# Side-chain edits in a minibinder against a DUF4255 domain protein

The target, a DUF4255 domain-containing protein from Verrucomicrobiota: MTFSEFYQLLESHPDHGITLTLPDQTQAPSHFHITEVASISKAFLDCGGRQHSENSCVLQIWVADDFDHRIKARKLIKILTKARALFVSEDIPVEFEHEAPVLTRLPIETHIVDKDVIIFTLHSKEADCLAKDLCLPKRDFSLPDIPSRSSIAARR

The starting design, an 89-residue minibinder: SERRALRELRQLLRWLILQFEFDDDEDDRDDARRSMRSMYRLVEDHDFARRLLERVIEAFEEYVRGGRIEEFQEVLERMLALVERRLRQ

Predicted complex (target, then binder):
């Protein structure tokens, strides 16, 4: 899901709450906070020596003991409107990040709009070799094409 | 531990800075009160963190009574810097 798609979805449902379903199918606590909106740029070499760059919008989450806290899409829209100036393109993926105990940054796989809440399902990020045809040794003539990894979480 | 209390206080401060970056309403202020009350229970036994949070609460109440938002924002940034400095030690 790109920033522009995410922003438009929130604008369509300004009074909805937000929930996160983790890759293990559990729910993040409903009282999570957004503590940061970041523009993250990654420049890297793949295993074939080709240069790549990736950009993402990262929302850092934090969970505390204020169990009645609920974020509304309206408040997130205000934050994202200011943060738009950080991005060179709105055609960049949105990811959710949590720091403790291990830093985890997860892209959005899909969403469902329920009566009072937007439910985002997060996907586990897999390592990807963007030059996999250059990095994988040729075995024989009958070797099938090497499949791409998950279409949603192809970030490094 | 003091380090855990400081990490949680850092996250509260980051959140408060973001919450009060724009026009705030009464729901935003009530939300902040609840979050600061909850944080107080976590930090009350850790003098350094407790004193920083007490300064934040005082500045918030001055703002709510009609003080300037810029003064509250400045306190938030100062307290965050102190917490981050302590965490590097």
């Amino acid at each position: 899901m790109t920033f522009s798609e995410f922003y438009q979805l929130l604008e369509s449902h300004p009074d909805h709450g937000i929930t996160l379903t983790l890759p293990d199918q559990t729910q993040a606590p409903s009282h999570f906070h957004i503590t940061e909106v970041a523009s993250i740029s990654k420049a890297f070499l793949d295993c074939g020596g080709r240069q790549h760059s990736e950009n993402s919008c990262v929302l850092q989450i934090w969970v505390a003991d204020d169990f009645d806290h609920r974020i509304k899409a309206r408040k997130l829209i205000k934050i994202l409107t200011k943060a738009r100036a950080l991005f060179v393109s709105e055609d960049i993926p949105v990811e959710f990040e949590h720091e403790a105990p291990v830093l985890t940054r997860l892209p959005i796989e899909t969403h469902i709009v329920d009566k009072d809440v937007i439910i985002f399902t997060l996907h586990s990020k897999e390592a990807d070799c963007l030059a996999k045809d250059l990095c994988l040794p040729k075995r024989d003539f009958s070797l099938p094409d090497i499949p791409s990894r998950s279409s949603i979480a192809a970030r490094r | 531990s003091e380090r855990r209390a400081l990490r949680e206080l850092r996250q509260l401060l980051r959140w408060l800075i973001l919450q009060f970056e724009f026009d705030d309403d009464e729901d935003d202020r009530d939300d902040a009160r609840r979050s600061m009350r909850s944080m107080y229970r976590l930090v009350e036994d850790h003098d350094f963190a407790r004193r920083l949070l007490e300064r934040v609460i005082e500045a918030f109440e001055e703002y709510v009574r009609g003080g300037r938002i810029e003064e509250f924002q400045e306190v938030l940034e100062r307290m965050l810097a102190l917490v981050e400095r302590r965490l590097r030690q």

The site on the target spanned strands (His33 to Val37, Gln60, Trp62), a helix (Lys75, Lys78, Ile79, Lys82) and loops bearing Asp65, Asp66, His69, Ile71 and Glu99. The binder met it with its first two helices and the loop between them. All structures and binding effects here came from computer prediction, with nothing measured at the bench.

## E21Q

The E21Q mutant was predicted to bind about as avidly as the starting design. Glu21, in the binder's loop, had formed a salt bridge with the target's Lys82, which the neutral Gln21 only grazed. That charge pair apparently contributed little, and the edit was not kept.

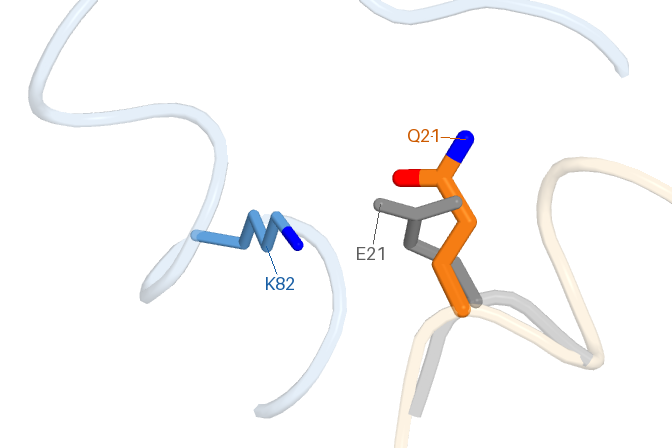
E21Q beside the target's Lys82, with the old side chain in gray, the new one in orange and target residues in blue. Here and below, any dashes link polar atoms that lie close in one sampled model; a bond that most other predictions lack is treated as absent in the text.

## W15Q

The sequence containing W15Q bound more loosely in the model. Trp15, on the binder's first helix, had rested against the target's His33, Trp62 and His69. Gln15 kept His33 and Trp62 but lost His69, and the binder's Gln19 lost its backbone hydrogen bond to the target's Lys75.

New salt bridges to the target's Lys78 did not compensate. A flexible amide was probably a poor substitute for a flat ring among these aromatic neighbors, so Trp15 stayed.

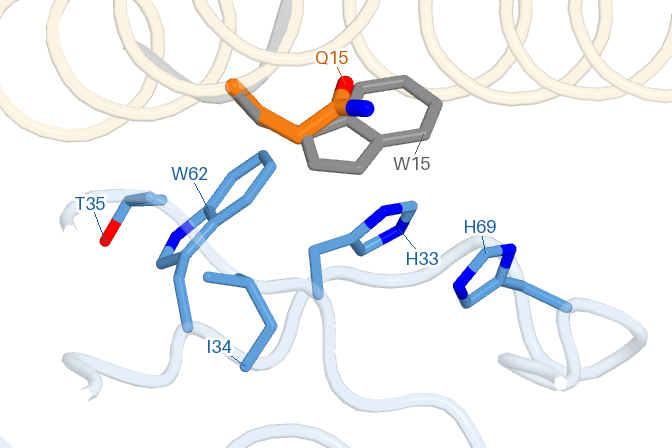
W15Q with the target's His33, Ile34, Thr35, Trp62 and His69.

## E8F

E8F appeared to compromise predicted binding. Glu8, on the binder's first helix, had hydrogen-bonded to the target's Trp62. Phe8 lay against Trp62 and Ala64 instead, and several contacts elsewhere rearranged. A phenyl ring cannot replace a carboxylate as a hydrogen-bond partner, which may explain the loss. The edit was dropped.

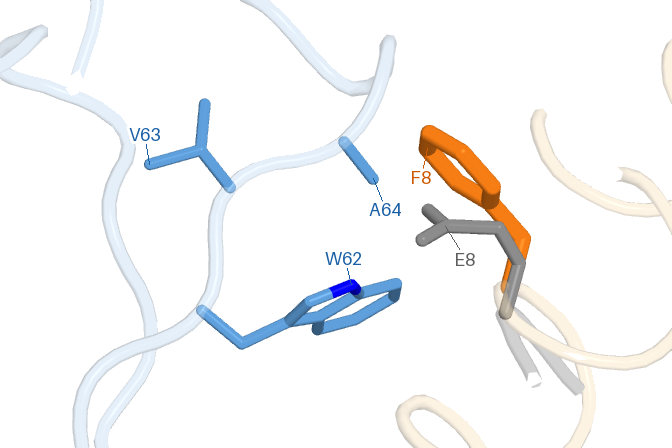
E8F near the target's Trp62, Val63 and Ala64.

## E8D and Q11V

Together, E8D and Q11V produced far looser predicted binding than the starting design. The binder's shorter Asp8 lost the hydrogen bond to the target's Trp62 and sat against Ala64, close to the like-charged Asp65. One helical turn along, Val11 touched the target's His33, Trp62 and Ala64 but could not make Gln11's hydrogen bond to Gln60.

The binder also shifted on the target. Lost hydrogen bonds and charge repulsion were both plausible causes, and neither edit could be blamed separately. Both were discarded.

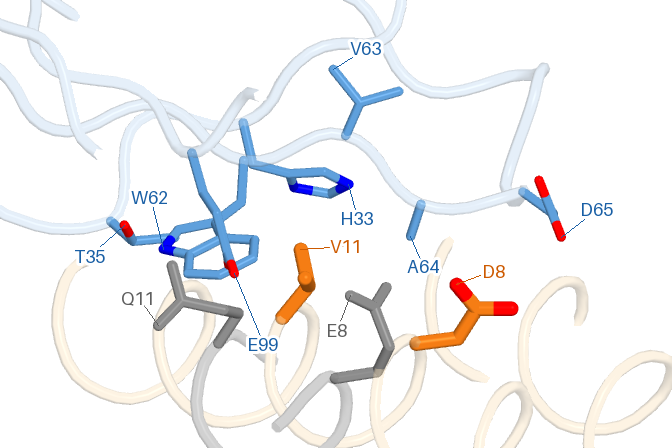
E8D and Q11V with nearby target residues, including Trp62, Ala64 and Asp65.

## L12F and F22R

L12F with F22R made the binder's modelled binding neither clearly better nor worse. On its first helix, Phe12 leaned on the target's Trp62 as Leu12 had. In its loop, Phe22 had covered the target's Lys78, Ile79 and Lys82, whereas Arg22 found no lasting partner, as might be expected of a cation near lysines.

Either Phe22 mattered little, or Phe12 and small gains elsewhere offset its loss. The starting design remained the best design so far.

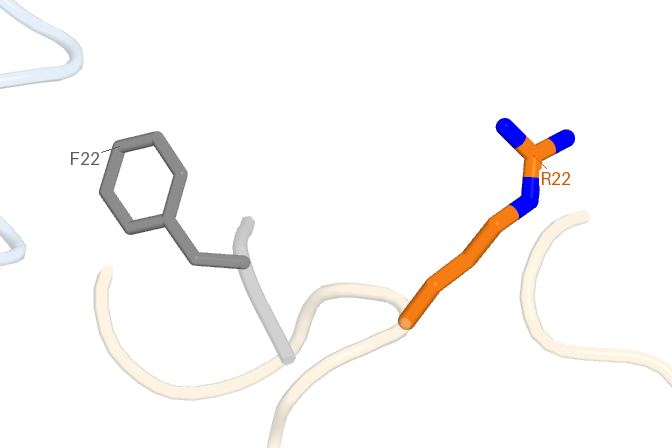
F22R, with the old binder laid onto the new pose and no target residue near enough to draw.

## E8V

With E8V in place, the binder was predicted to underperform the starting design. Val8 scarcely reached the target's Trp62, and the hydrogen bond was gone, as were salt bridges elsewhere to the target's Glu99 and Lys82. Phe, Asp and Val had all given up this hydrogen bond, suggesting that the position needed both the reach and the polar tip of Glu. Glu8 stayed.

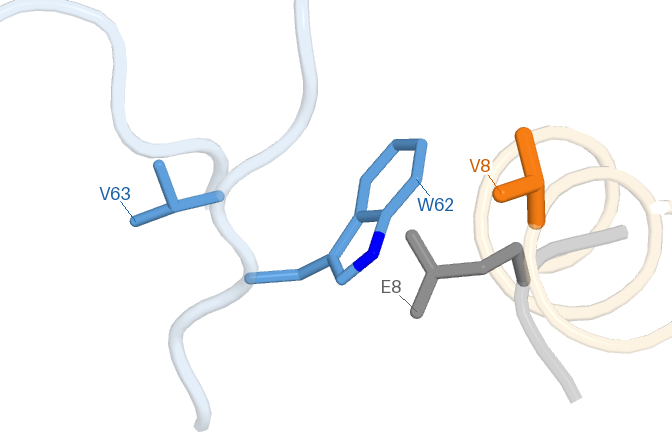
E8V beside the target's Trp62 and Val63.

## Q19W

The Q19W mutant was expected to bind more avidly than the starting design. Gln19, at the end of the binder's first helix, had offered only a backbone hydrogen bond to the target's Lys75. Trp19 preserved it and laid its indole against the target's His69, Ile71 and Lys75.

A broad ring can bury a histidine face, a branched hydrocarbon and a lysine's aliphatic stem at once. That probably outweighed the polar contacts lost elsewhere, at the target's Gln60 and Glu99. This became the best design so far.

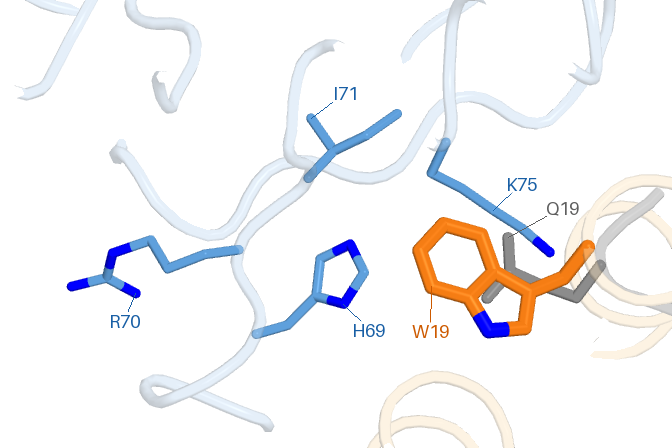
Q19W with the target's His69, Arg70, Ile71 and Lys75.

## Q11R and D28N

The sequence containing Q11R and D28N had looser predicted binding than the Q19W design. The binder's Arg11 stayed against the target's Trp62 and added a salt bridge to Glu99. On the binder's second helix, Asp28 had formed a salt bridge with the target's Lys75, which Asn28 hardly contacted.

The binder's Arg14 also lost its hydrogen bond to the target's Gln60. Removing the charge opposite Lys75 was a plausible cost, although the pairing left that unproven. Neither edit was kept.

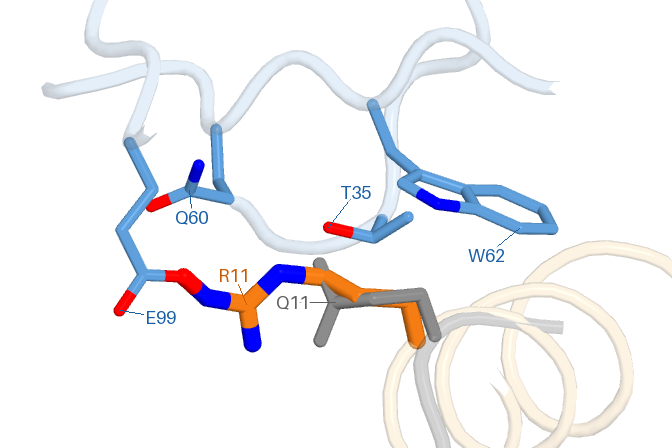
Q11R among the target's Thr35, Gln60, Trp62 and Glu99.

## R14K and S35A

R14K with S35A appeared to boost predicted binding. On the binder's first helix, Arg14 had bridged to the target's Glu36 and Glu99 and hydrogen-bonded to Gln60. Lys14 kept the bonds to Glu36 and Gln60 and settled against Thr35 and Glu36, while the binder's Arg10 took over Glu99 and Gln11 regained Gln60.

On the second helix, Ala35 gave up Ser35's hydrogen bond to the target's Asp66, but the binder's Asp31 also stopped crowding that like charge. A better fit of the slimmer cation or relief of repulsion could have explained the gain. Both edits were carried forward.

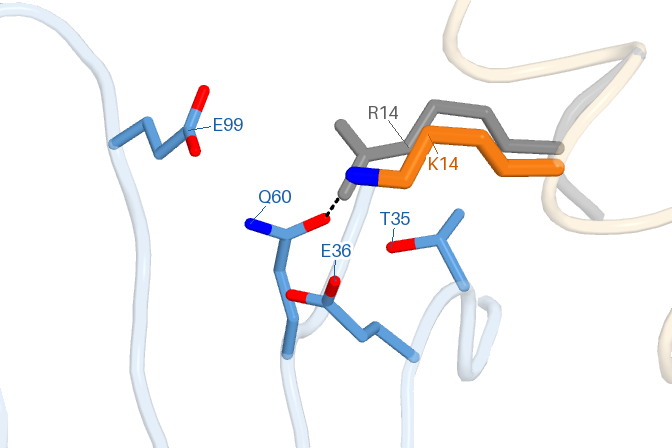
R14K with the target's Thr35, Glu36, Gln60 and Glu99.

## L12V and K14F

L12V and K14F produced far looser predicted binding than the best design so far, and the model could not place the binder reliably. There were thus no trustworthy new contacts to read. Chemically, the binder's Phe14 could not reproduce Lys14's bonds to the target's Glu36 and Gln60, while Val12 had less reach toward Trp62 and suited a helix less well than Leu. Both were discarded.

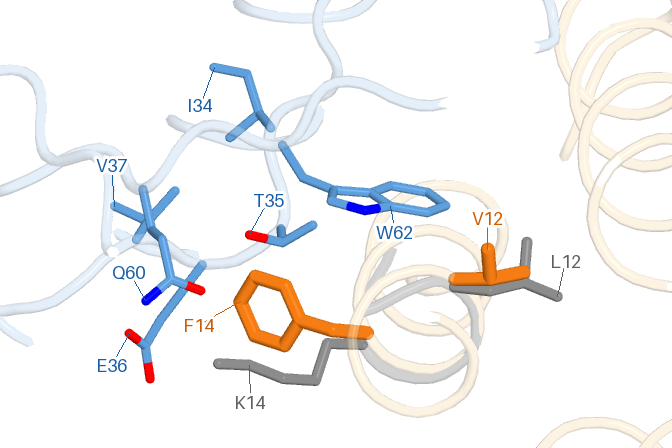
L12V and K14F laid onto the earlier design's pose, with target residues including Thr35, Glu36, Gln60 and Trp62.

## Q11K

Q11K left modelled binding about the same. The binder's Lys11 remained against the target's Trp62 and exchanged the hydrogen bond to Gln60 for a salt bridge with Glu99. The binder's Arg10 lost its own bridge to Glu99, so the new charge seemed only to replace an existing partner. Gln11 was retained.

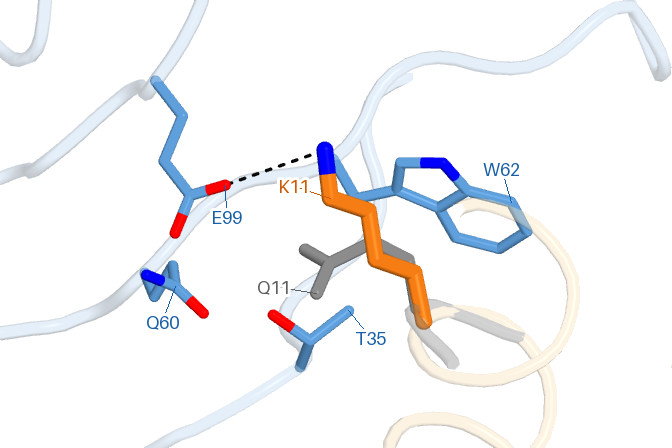
Q11K among the target's Thr35, Gln60, Trp62 and Glu99.

## W19Y and S38R

With W19Y and S38R in place, the binder fell short of the best design so far in predicted binding. Its Tyr19 held on to the target's Lys75 but no longer reached His69 or Ile71. On its second helix, Ser38 had touched the target's Asp66, and Arg38 added contact with Asp65, including a hydrogen bond to that residue's backbone.

The smaller ring's reduced coverage was a likely cost, though Arg38 may have contributed. Both edits were dropped.

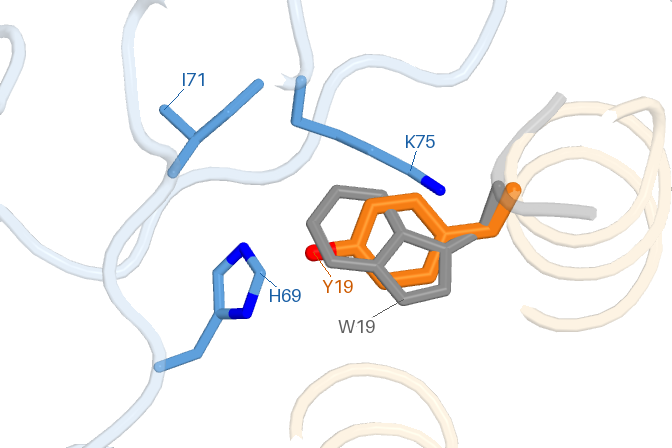
W19Y with the target's His69, Ile71 and Lys75.

## W15F and S38A

The mutant with W15F and S38A was predicted to bind more avidly than the best design so far. The binder's Phe15 kept Trp15's contacts with the target's His33, Trp62 and His69, and Ala38 nestled against both Asp65 and Asp66. The binder's Trp19 now also reached the target's Ile79.

Unlike Gln, Phe preserved an aromatic face at position 15, and its smaller size may have let the helix seat more closely. Ala also favors helices more than Ser does. The credit could not be divided, and both edits were carried forward.

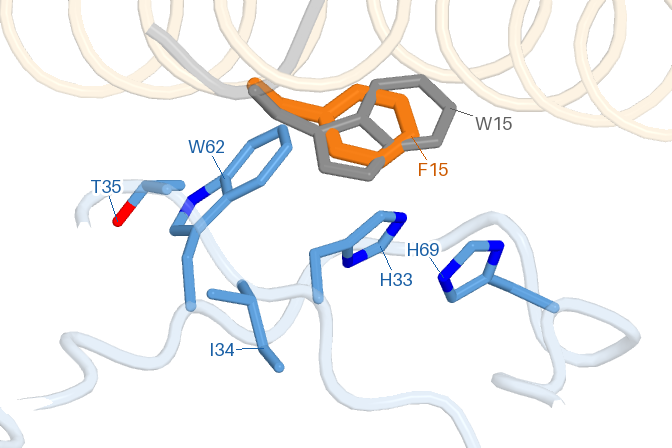
W15F with the target's His33, Ile34, Thr35, Trp62 and His69.

## D23T and A35N

The sequence containing D23T and A35N bound far more loosely in the model. Asp23, in the binder's loop, had made a backbone hydrogen bond with the target's Lys78, whereas Thr23 only brushed Lys75 and Lys78. The binder's Asn35 pressed against the target's Trp62, where Ala35 had merely skimmed His33 and Asp66.

Both Phe15 and Trp19 of the binder lost the target's His69. Added bulk at 35 or an altered loop may have unseated them. Neither edit was kept.

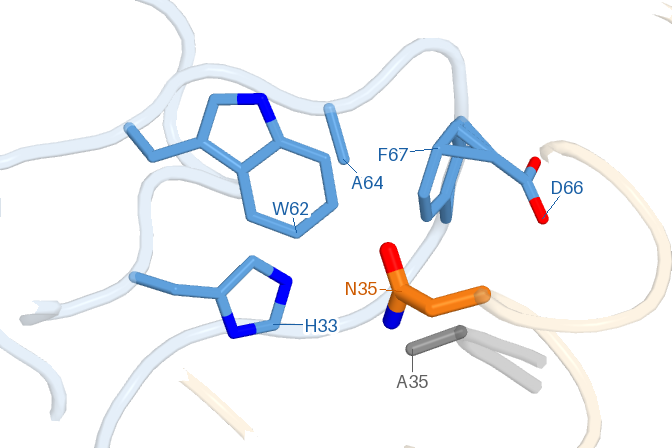
A35N with the target's His33, Trp62, Ala64, Asp66 and Phe67.

## A38K

A38K appeared to compromise predicted binding severely. A lysine facing the target's Asp65 and Asp66 looked sensible on charge alone, but the binder's Lys38 formed no salt bridge. It hydrogen-bonded to the Asp65 backbone and lost Asp66, while the binder's Phe15 and Trp19 again came off the target's His69.

Arg here had also been part of a weaker mutant, so long side chains probably fitted this spot poorly. Ala38 stayed.

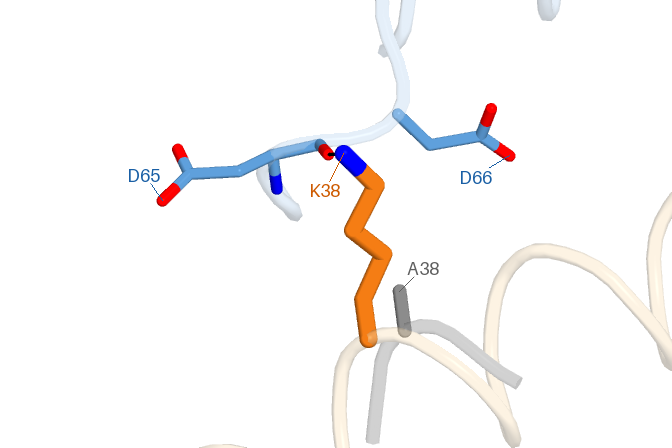
A38K beside the target's Asp65 and Asp66.

## L18Y and D28E

L18Y and D28E produced far looser predicted binding than the best design so far. Leu18, on the binder's first helix, had sat among the target's Ile34, Thr35 and Ile79. Tyr18 left Ile34 and stretched along Glu36 and Val37, hydrogen-bonding to the Val37 backbone. Meanwhile the binder's Lys14 lost its hydrogen bond to the target's Gln60, and Trp19 lost Ile79.

The binder's Glu28 preserved Asp28's salt bridge with the target's Lys75, making the bulky tyrosine the likelier cause, though it was not tested alone. Both edits were discarded.

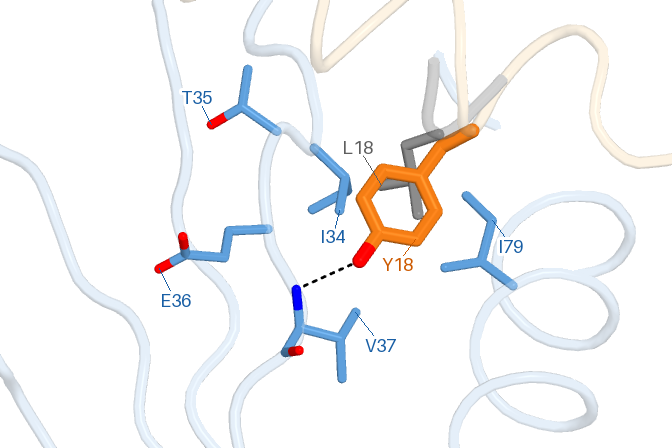
L18Y with the target's Ile34, Thr35, Glu36, Val37 and Ile79.

## The final design

The best design overall carried R14K, W15F, Q19W, S35A and S38A. It was predicted to bind far better than the starting design, with a confidently modelled interface.

Its sequence: SERRALRELRQLLKFLILWFEFDDDEDDRDDARRAMRAMYRLVEDHDFARRLLERVIEAFEEYVRGGRIEEFQEVLERMLALVERRLRQ

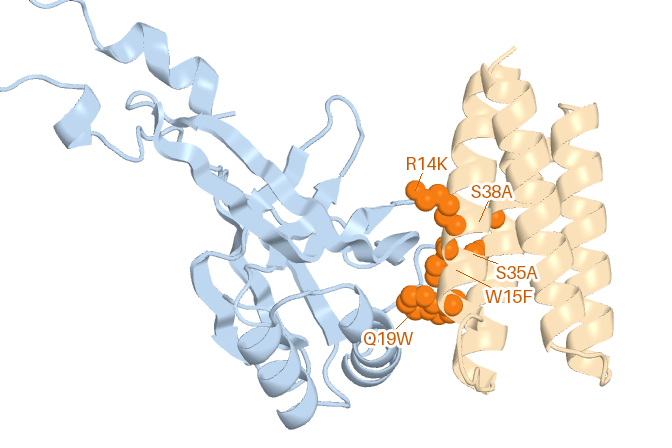
The final complex, with the target in pale blue, the binder in pale orange and side chains that differ from the start as orange spheres.

## What this target wants from a binder

The predictions favored an interface carried by the binder's first helix: an aromatic at 15 against the target's His33, Trp62 and His69, a compact Leu at 18 against Ile34, Thr35 and Ile79, and a broad Trp at 19 over His69, Ile71, Lys75 and Ile79. Around that core they favored Glu8 for the target's Trp62, Lys14 for Glu36 and Gln60 and, more tentatively, an acid at 28 for Lys75. On the second helix, they favored small residues at 35 and 38.

Binder positions 21 and 22 looked more forgiving, and position 11 accepted Gln or Lys. The predictions argued against replacing Glu8, removing the ring at 15 or putting a long cation at 38, and, from paired edits only, against losing the charge at 14 or adding bulk at 18 or 35. New salt bridges and hydrogen bonds did not rescue mutants whose aromatic residues had lost their hold on the target's His69.